Target, a nucleotidyl transferase AbiEii/AbiGii toxin family protein from bacteria: MDTERFDNSLESRPPTLDDLVELCKSLNNRNVKYIVIGGMAVINAGLPRATVDIDIMVDASADNMENVINALMYLPDKAVKELKVTDVENYTVVKVADEIVIDLMKSACGITYEEANKSIYKVKIQDVEIPFASIELLYKMKQTLREKDKSDLLFLEEKLKNKKNQ

Starting nanobody, numbered sequentially along the chain: QVQLQESGGGLVQAGGSLRLSCAASGTDFSRNDYGWYRQAPGKERELVAGILGQRVTVYADSVKGRFTISRDNAKNTVYLQMNSLKPEDTAVYYCAVGEFLNPDGDFYPAYWGQGTQVTVSS

All structures and binding changes here are computational predictions, not measurements.

## Variant 1

Problem: Do Q54→N, T57→H and P103→L cost the nanobody any predicted binding?

Solution: Yes, predicted binding is lost, and the starting design stays the parent. In its CDR2, Q54 makes a backbone hydrogen bond to target E82, and T57 pairs backbone to backbone with target K95. In CDR3, P103 rests on target N90. The variant has no reliable pose, so the cause is unclear.

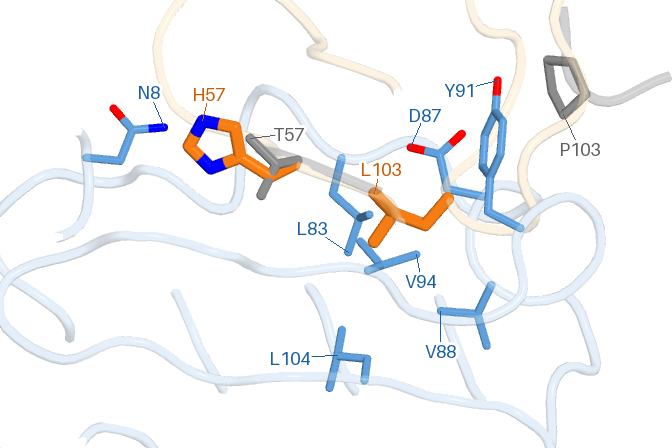
P103→L and T57→H on the parent's pose near target D87, Y91 and V94, with old side chains gray, new ones orange and target residues blue. Each close-up shows one of several predicted models, with close polar atoms joined by dashes; some don't hold up in repeat predictions, and the text doesn't count them.

## Variant 2

Problem: Relative to the parent, is the variant with Q54→R, V58→I and A110→I a tighter or a looser predicted binder?

Solution: Much looser, by prediction, so it is dropped. The parent's V58 lies against target Y91 and V94, while A110 in CDR3 makes no stable contact. Arginine might seem to suit position 54, beside the acidic target E82, but the existing bond there involves backbone. With no dependable pose, no single substitution can be blamed.

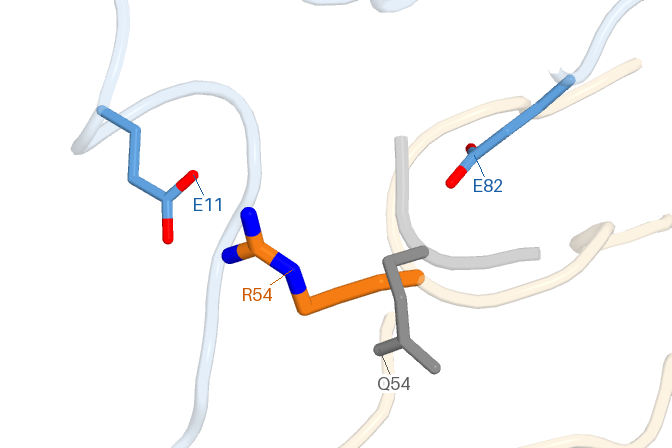
Q54→R on the parent's pose, with target E11 and E82.

## Variant 3

Problem: Is combining Q54→G, R55→Y and Y59→H deleterious to predicted binding?

Solution: Yes, it is predicted to be strongly deleterious, and the parent stands. Its CDR2 residue R55 forms a salt bridge with target D77, touches A79 and hydrogen-bonds to E82 and A97. Its Y59 pairs with the backbone of target V93 and leans on K95. No convincing pose emerges, but tyrosine cannot supply the charge at 55, which may contribute.

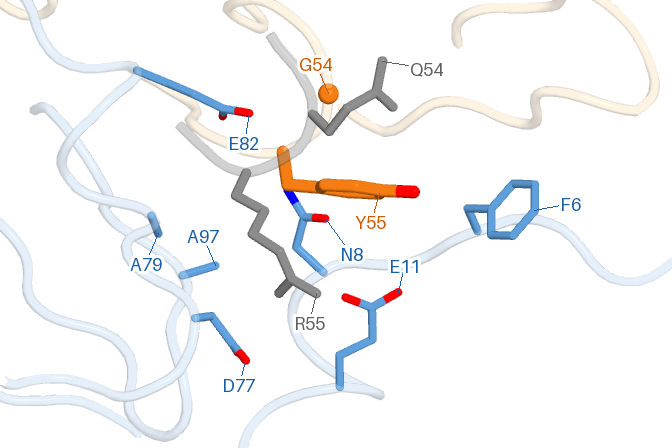
R55→Y and Q54→G on the parent's pose, with target D77, A79, E82 and A97.

## Variant 4

Problem: True or false: the variant with R55→G, V56→A and P103→L is predicted to bind less tightly than the parent.

Solution: True, it is predicted to bind far less tightly and is discarded. Glycine removes the side chain that reaches target D77, and alanine trims the CDR2 valine that sits against target E82. Lost charge and packing are plausible causes, though the variant's pose is too uncertain to confirm either.

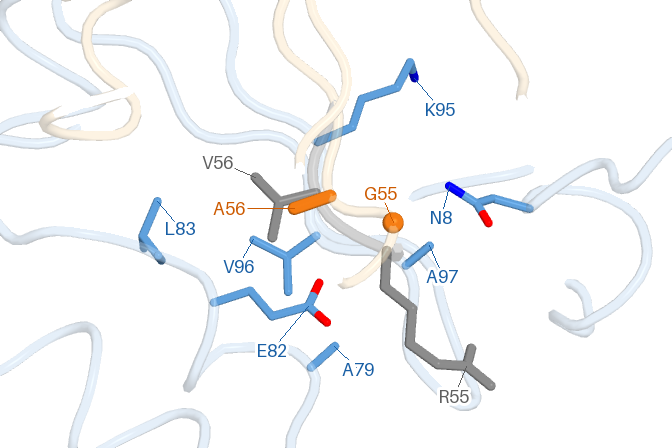
R55→G and V56→A on the parent's pose, with target A79, E82, V96 and A97.

## Variant 5

Problem: Should I51→V, L52→A and R55→Y together be considered a predicted gain-of-binding variant?

Solution: No, it loses much of its predicted binding, and the parent is kept. In the parent's CDR2, I51 has no lasting target contact, and L52 only grazes target E82, D87 and Y91. There is no trustworthy new pose. Every variant so far that removes the positive charge at 55 fares badly, though always alongside other substitutions.

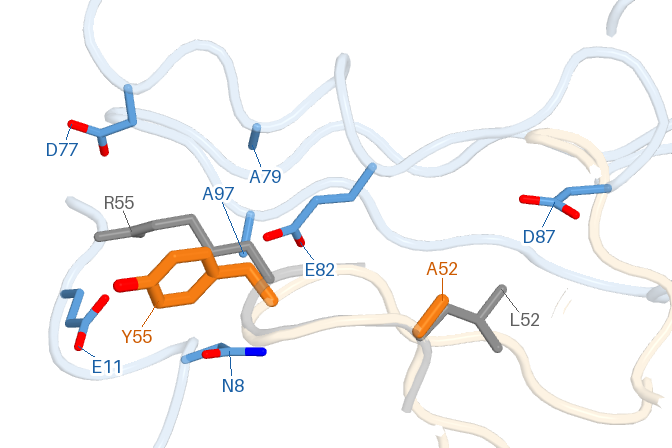
R55→Y and L52→A on the parent's pose, with target D77, E82, D87 and A97.

## Variant 6

Problem: Is the variant with L52→F, T57→S and D106→N predicted to bind the target more strongly?

Solution: Yes, it appears to bind much more strongly and becomes the parent. F52 packs against target Y91, which leucine only brushed, and S57 keeps the backbone pairing with target K95. In CDR3, N106 hydrogen-bonds to target N90, where aspartate had no stable contact. As the pose shifts, binder F107 gains a backbone hydrogen bond to Y91, and binder R55 loses one of its bonds to A97. Aromatic packing and the new bonds probably help, but their shares cannot be separated.

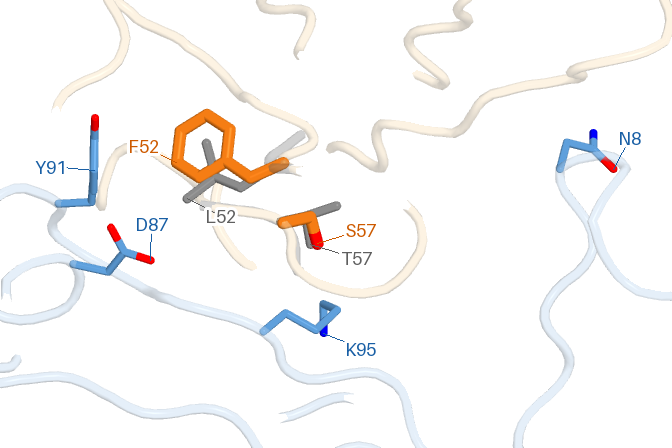
T57→S and L52→F, with target D87, Y91 and K95.

## Variant 7

Problem: Do S57→P, Y59→R and F107→Y cost anything in predicted binding?

Solution: Yes, the predicted loss is large, and variant 6 remains the parent. Its S57 and Y59 pair with the target strand at K95 and V93, and its F107 bonds to target Y91. Proline lacks a backbone NH and may break that pairing, while arginine puts a positive charge near K95. Both are inferences, since no reliable pose is found.

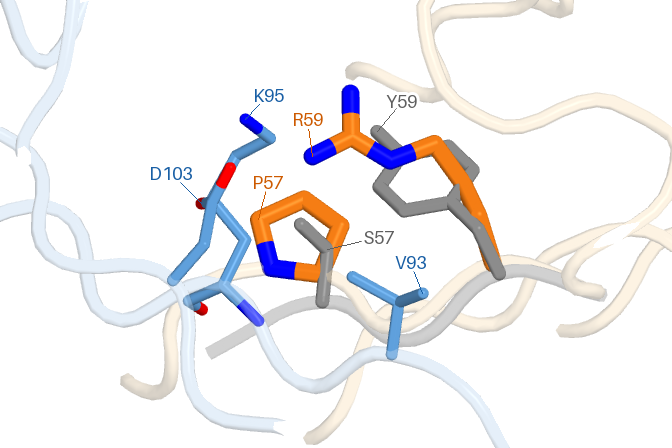
Y59→R and S57→P on the parent's pose, with target V93, K95 and D103.

## Variant 8

Problem: Is the variant with S57→P, Y59→F and G105→P a tighter or a looser predicted binder than the parent?

Solution: Far looser in the model, with no credible pose, so it is set aside. Phenylalanine keeps the ring at 59, making proline at 57 a recurring suspect. However, the other proline also stiffens CDR3, where G105 skims target K84, T86, D87 and Y91.

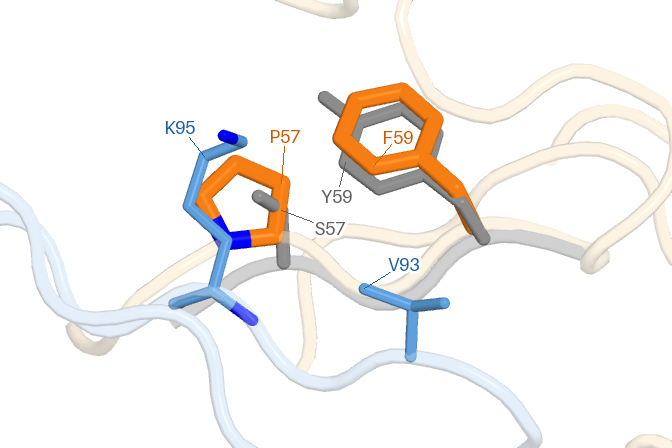
Y59→F and S57→P on the parent's pose, with target V93 and K95.

## Variant 9

Problem: Is the combination of D33→R, R55→K and F107→I predicted to be deleterious to binding?

Solution: No, it is predicted to be advantageous and becomes the parent. In CDR1, D33 had no stable contact, whereas R33 forms a salt bridge with target D87, bonds to the backbone of E82 and packs against K84 despite their like charges. K55 keeps most of arginine's contacts and forms a salt bridge with target D77, which R55 lacked in variant 6.

The pose shifts, bringing binder F52 against target D87 and giving binder G53 and V56 backbone hydrogen bonds to E82. The bonds from binder positions 106 and 107 disappear, as does V56's contact with target L83. Better charge matching to the acidic surface plausibly outweighs these losses.

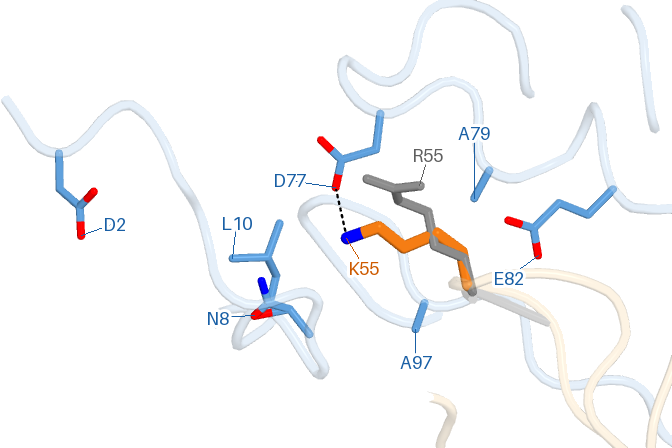
R55→K, with target L10, D77, A79, E82 and A97.

## Variant 10

Problem: True or false: the variant with F52→Y, S57→T and F100→W has weaker predicted binding than the parent.

Solution: True, predicted binding is far weaker, so variant 9 stays. The parent's F52 sits against target D87 and Y91, and its F100 in CDR3 just brushes Y91. An added hydroxyl or a larger ring could crowd this area, though no firm pose shows it. Threonine is a less likely culprit, as it paired with target K95 in the starting design.

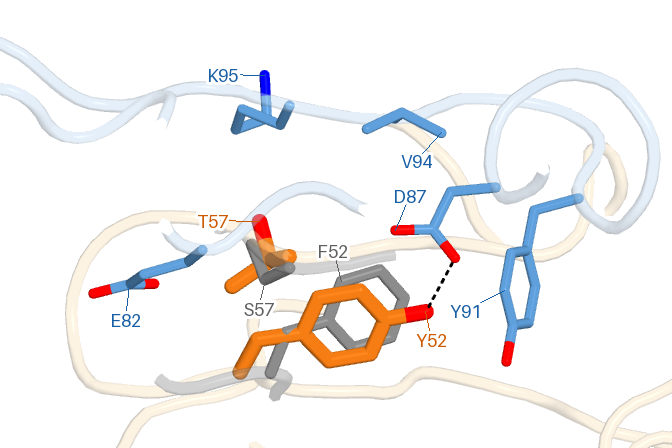
F52→Y and S57→T, with target D87, Y91 and K95.

## Variant 11

Problem: Do K55→Q, S57→W and Y59→W make a predicted gain-of-binding variant?

Solution: No, predicted binding falls sharply, and the variant is not kept. Glutamine cannot replace lysine's salt bridge with target D77. Two tryptophans also add bulk beside target K95, which the parent's S57 pairs with and its Y59 now only grazes. Either could matter, but the pose is unresolved.

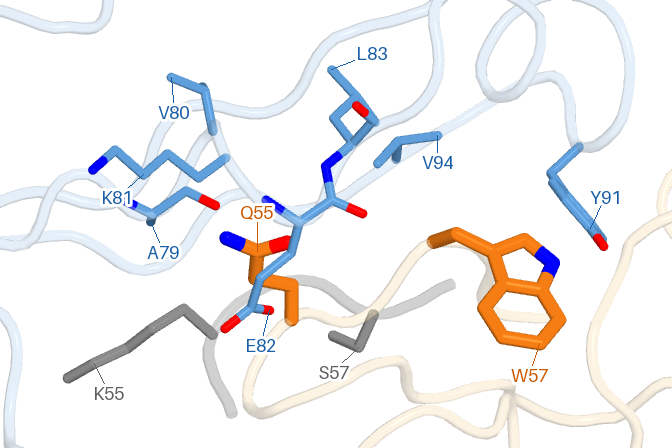
K55→Q and S57→W on the parent's pose, with target A79, E82, Y91 and V94.

## Variant 12

Problem: Is the variant with R33→A, Q54→R and K55→R expected to bind more strongly?

Solution: No, it appears to bind far more weakly, and the parent is unchanged. A33 loses all of arginine's contacts with target E82, K84 and D87. R54 keeps the backbone bond to E82, and R55 keeps lysine's contacts while adding a bond to target A97. In the shifted pose, binder F52 leaves D87 and L101 leaves Y91, although V56 gains target L83 and P103 gains Y91. Losing R33 is the likeliest explanation.

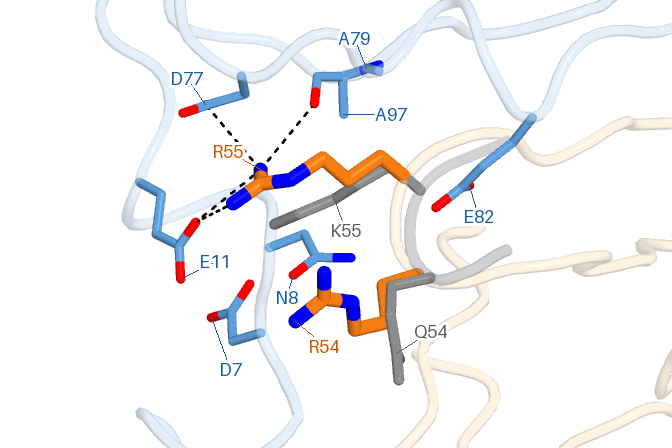
K55→R and Q54→R, with target D77, A79, E82 and A97.

## Variant 13

Problem: Is there a predicted binding cost to G53→Y, S57→E and L101→F?

Solution: Yes, predicted binding drops, and variant 9 remains the parent. Y53 keeps glycine's backbone bond to target E82 and adds packing there. E57 retains the strand pairing and adds a salt bridge with target K95. In CDR3, F101 trades leucine's packing on target Y91 for a backbone bond. Binder F52 and V56 gain contact with target L83, while R33 slips off K84. These mostly favorable changes do not readily explain the loss.

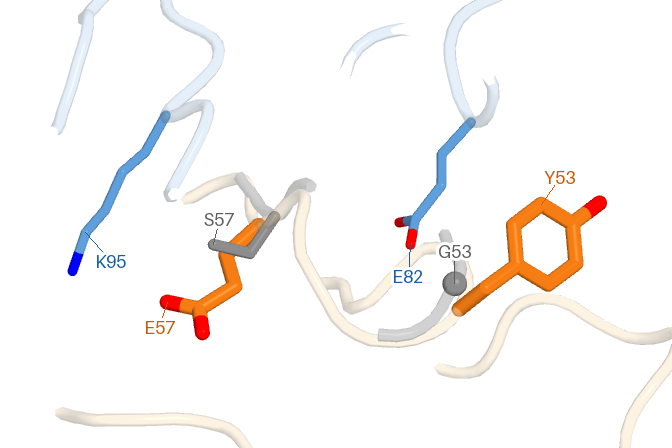
S57→E and G53→Y, with target E82 and K95.

## Variant 14

Problem: Against the parent, is the variant with R33→I, K55→R and E99→M modelled as tighter or looser?

Solution: It is modelled as much looser, lacks a dependable pose and is dropped. Isoleucine cannot bridge to target D87 as R33 does, and methionine removes a CDR3 negative charge lying near target K84. The result echoes variant 12 and points toward R33, although both variants also carry K55→R.

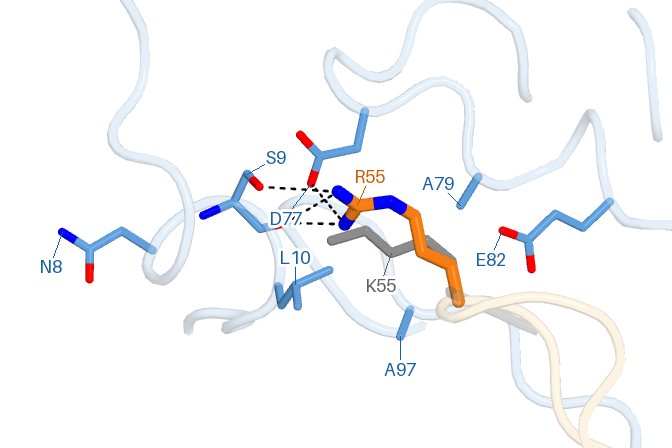
K55→R, with target D77, A79, E82 and A97.

## Variant 15

Problem: Are V58→I, I107→L and A110→N together deleterious to predicted binding?

Solution: No, they are predicted to be advantageous, and this variant becomes the parent. I58 meets target Y91 and V94 as valine did, perhaps filling that hydrophobic patch better. CDR3 positions 107 and 110 make no stable contact before or after. Elsewhere, binder F52 and V56 gain packing with target L83, and N102 with Y91. The benefit belongs to the combination, since V58→I also occurs in the much poorer variant 2.

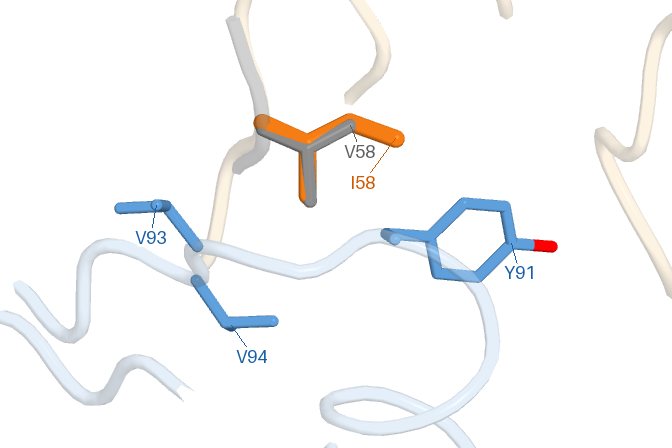
V58→I, with target Y91, V93 and V94.

## Variant 16

Problem: True or false: the variant with F52→E, Q54→K and I58→L is predicted to bind less tightly than the parent.

Solution: True, it is predicted to bind far less tightly and is discarded. E52 gives up the ring's packing with target L83, D87 and Y91 and sets a negative charge beside D87. K54 keeps the bond to target E82 and reaches L10, while L58 keeps its packing and adds D87.

Binder R33 loses its bonds to E82 and D87, and binder E99 its salt bridge with K84. New contacts from binder Y59 and framework residues D61 and K64 to target T92 and V93 do not compensate. Repulsion and lost packing at 52 are the probable causes.

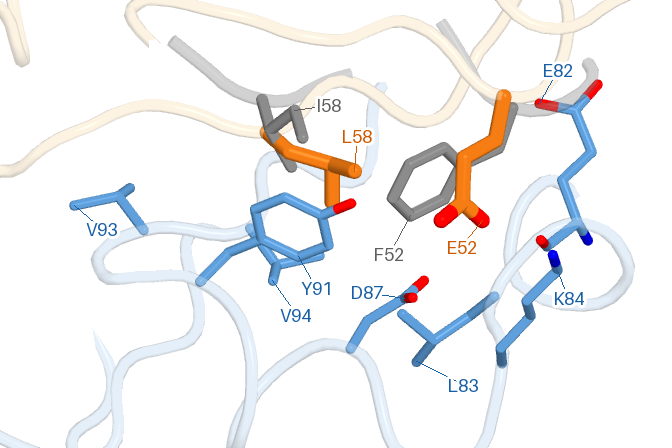
F52→E and I58→L, with target L83, D87, Y91 and V94.

## The resulting design

Variant 15 is the best overall, with a confidently modelled interface and far better predicted binding than the start. It carries D33→R, L52→F, R55→K, T57→S, V58→I, D106→N, F107→L and A110→N.

Final sequence: QVQLQESGGGLVQAGGSLRLSCAASGTDFSRNRYGWYRQAPGKERELVAGIFGQKVSIYADSVKGRFTISRDNAKNTVYLQMNSLKPEDTAVYYCAVGEFLNPDGNLYPNYWGQGTQVTVSS

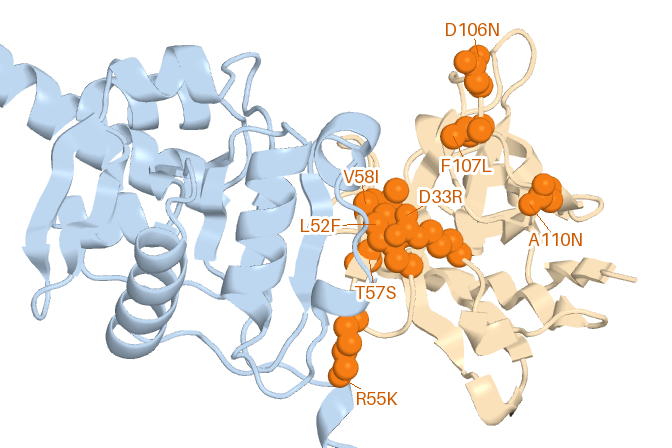
The whole final complex, with the target pale blue, the binder pale orange and side chains that differ from the start as orange spheres.

## What this target wants

The predictions favor an interface carried by CDR2, with positive side chains facing the target's acidic residues: arginine at binder position 33 for D87, and lysine at 55 for D77. They favor phenylalanine at 52 against target L83, D87 and Y91, and branched hydrophobic residues at 56 and 58 against the patch spanning target A79, L83, Y91, V94 and V96.

Backbone bonds matter too. Binder residues 53 to 56 hydrogen-bond to target E82, while K55 and a small serine at 57 pair with the target strand at A97 and K95. From CDR3, E99 offers a negative charge to target K84, and L101 and N102 pack against and bond to Y91.

Because substitutions always come in groups, the cautions are inferences. The predictions disfavor neutral residues at 33 or 55, an acidic residue at 52, and proline or bulky side chains at 57.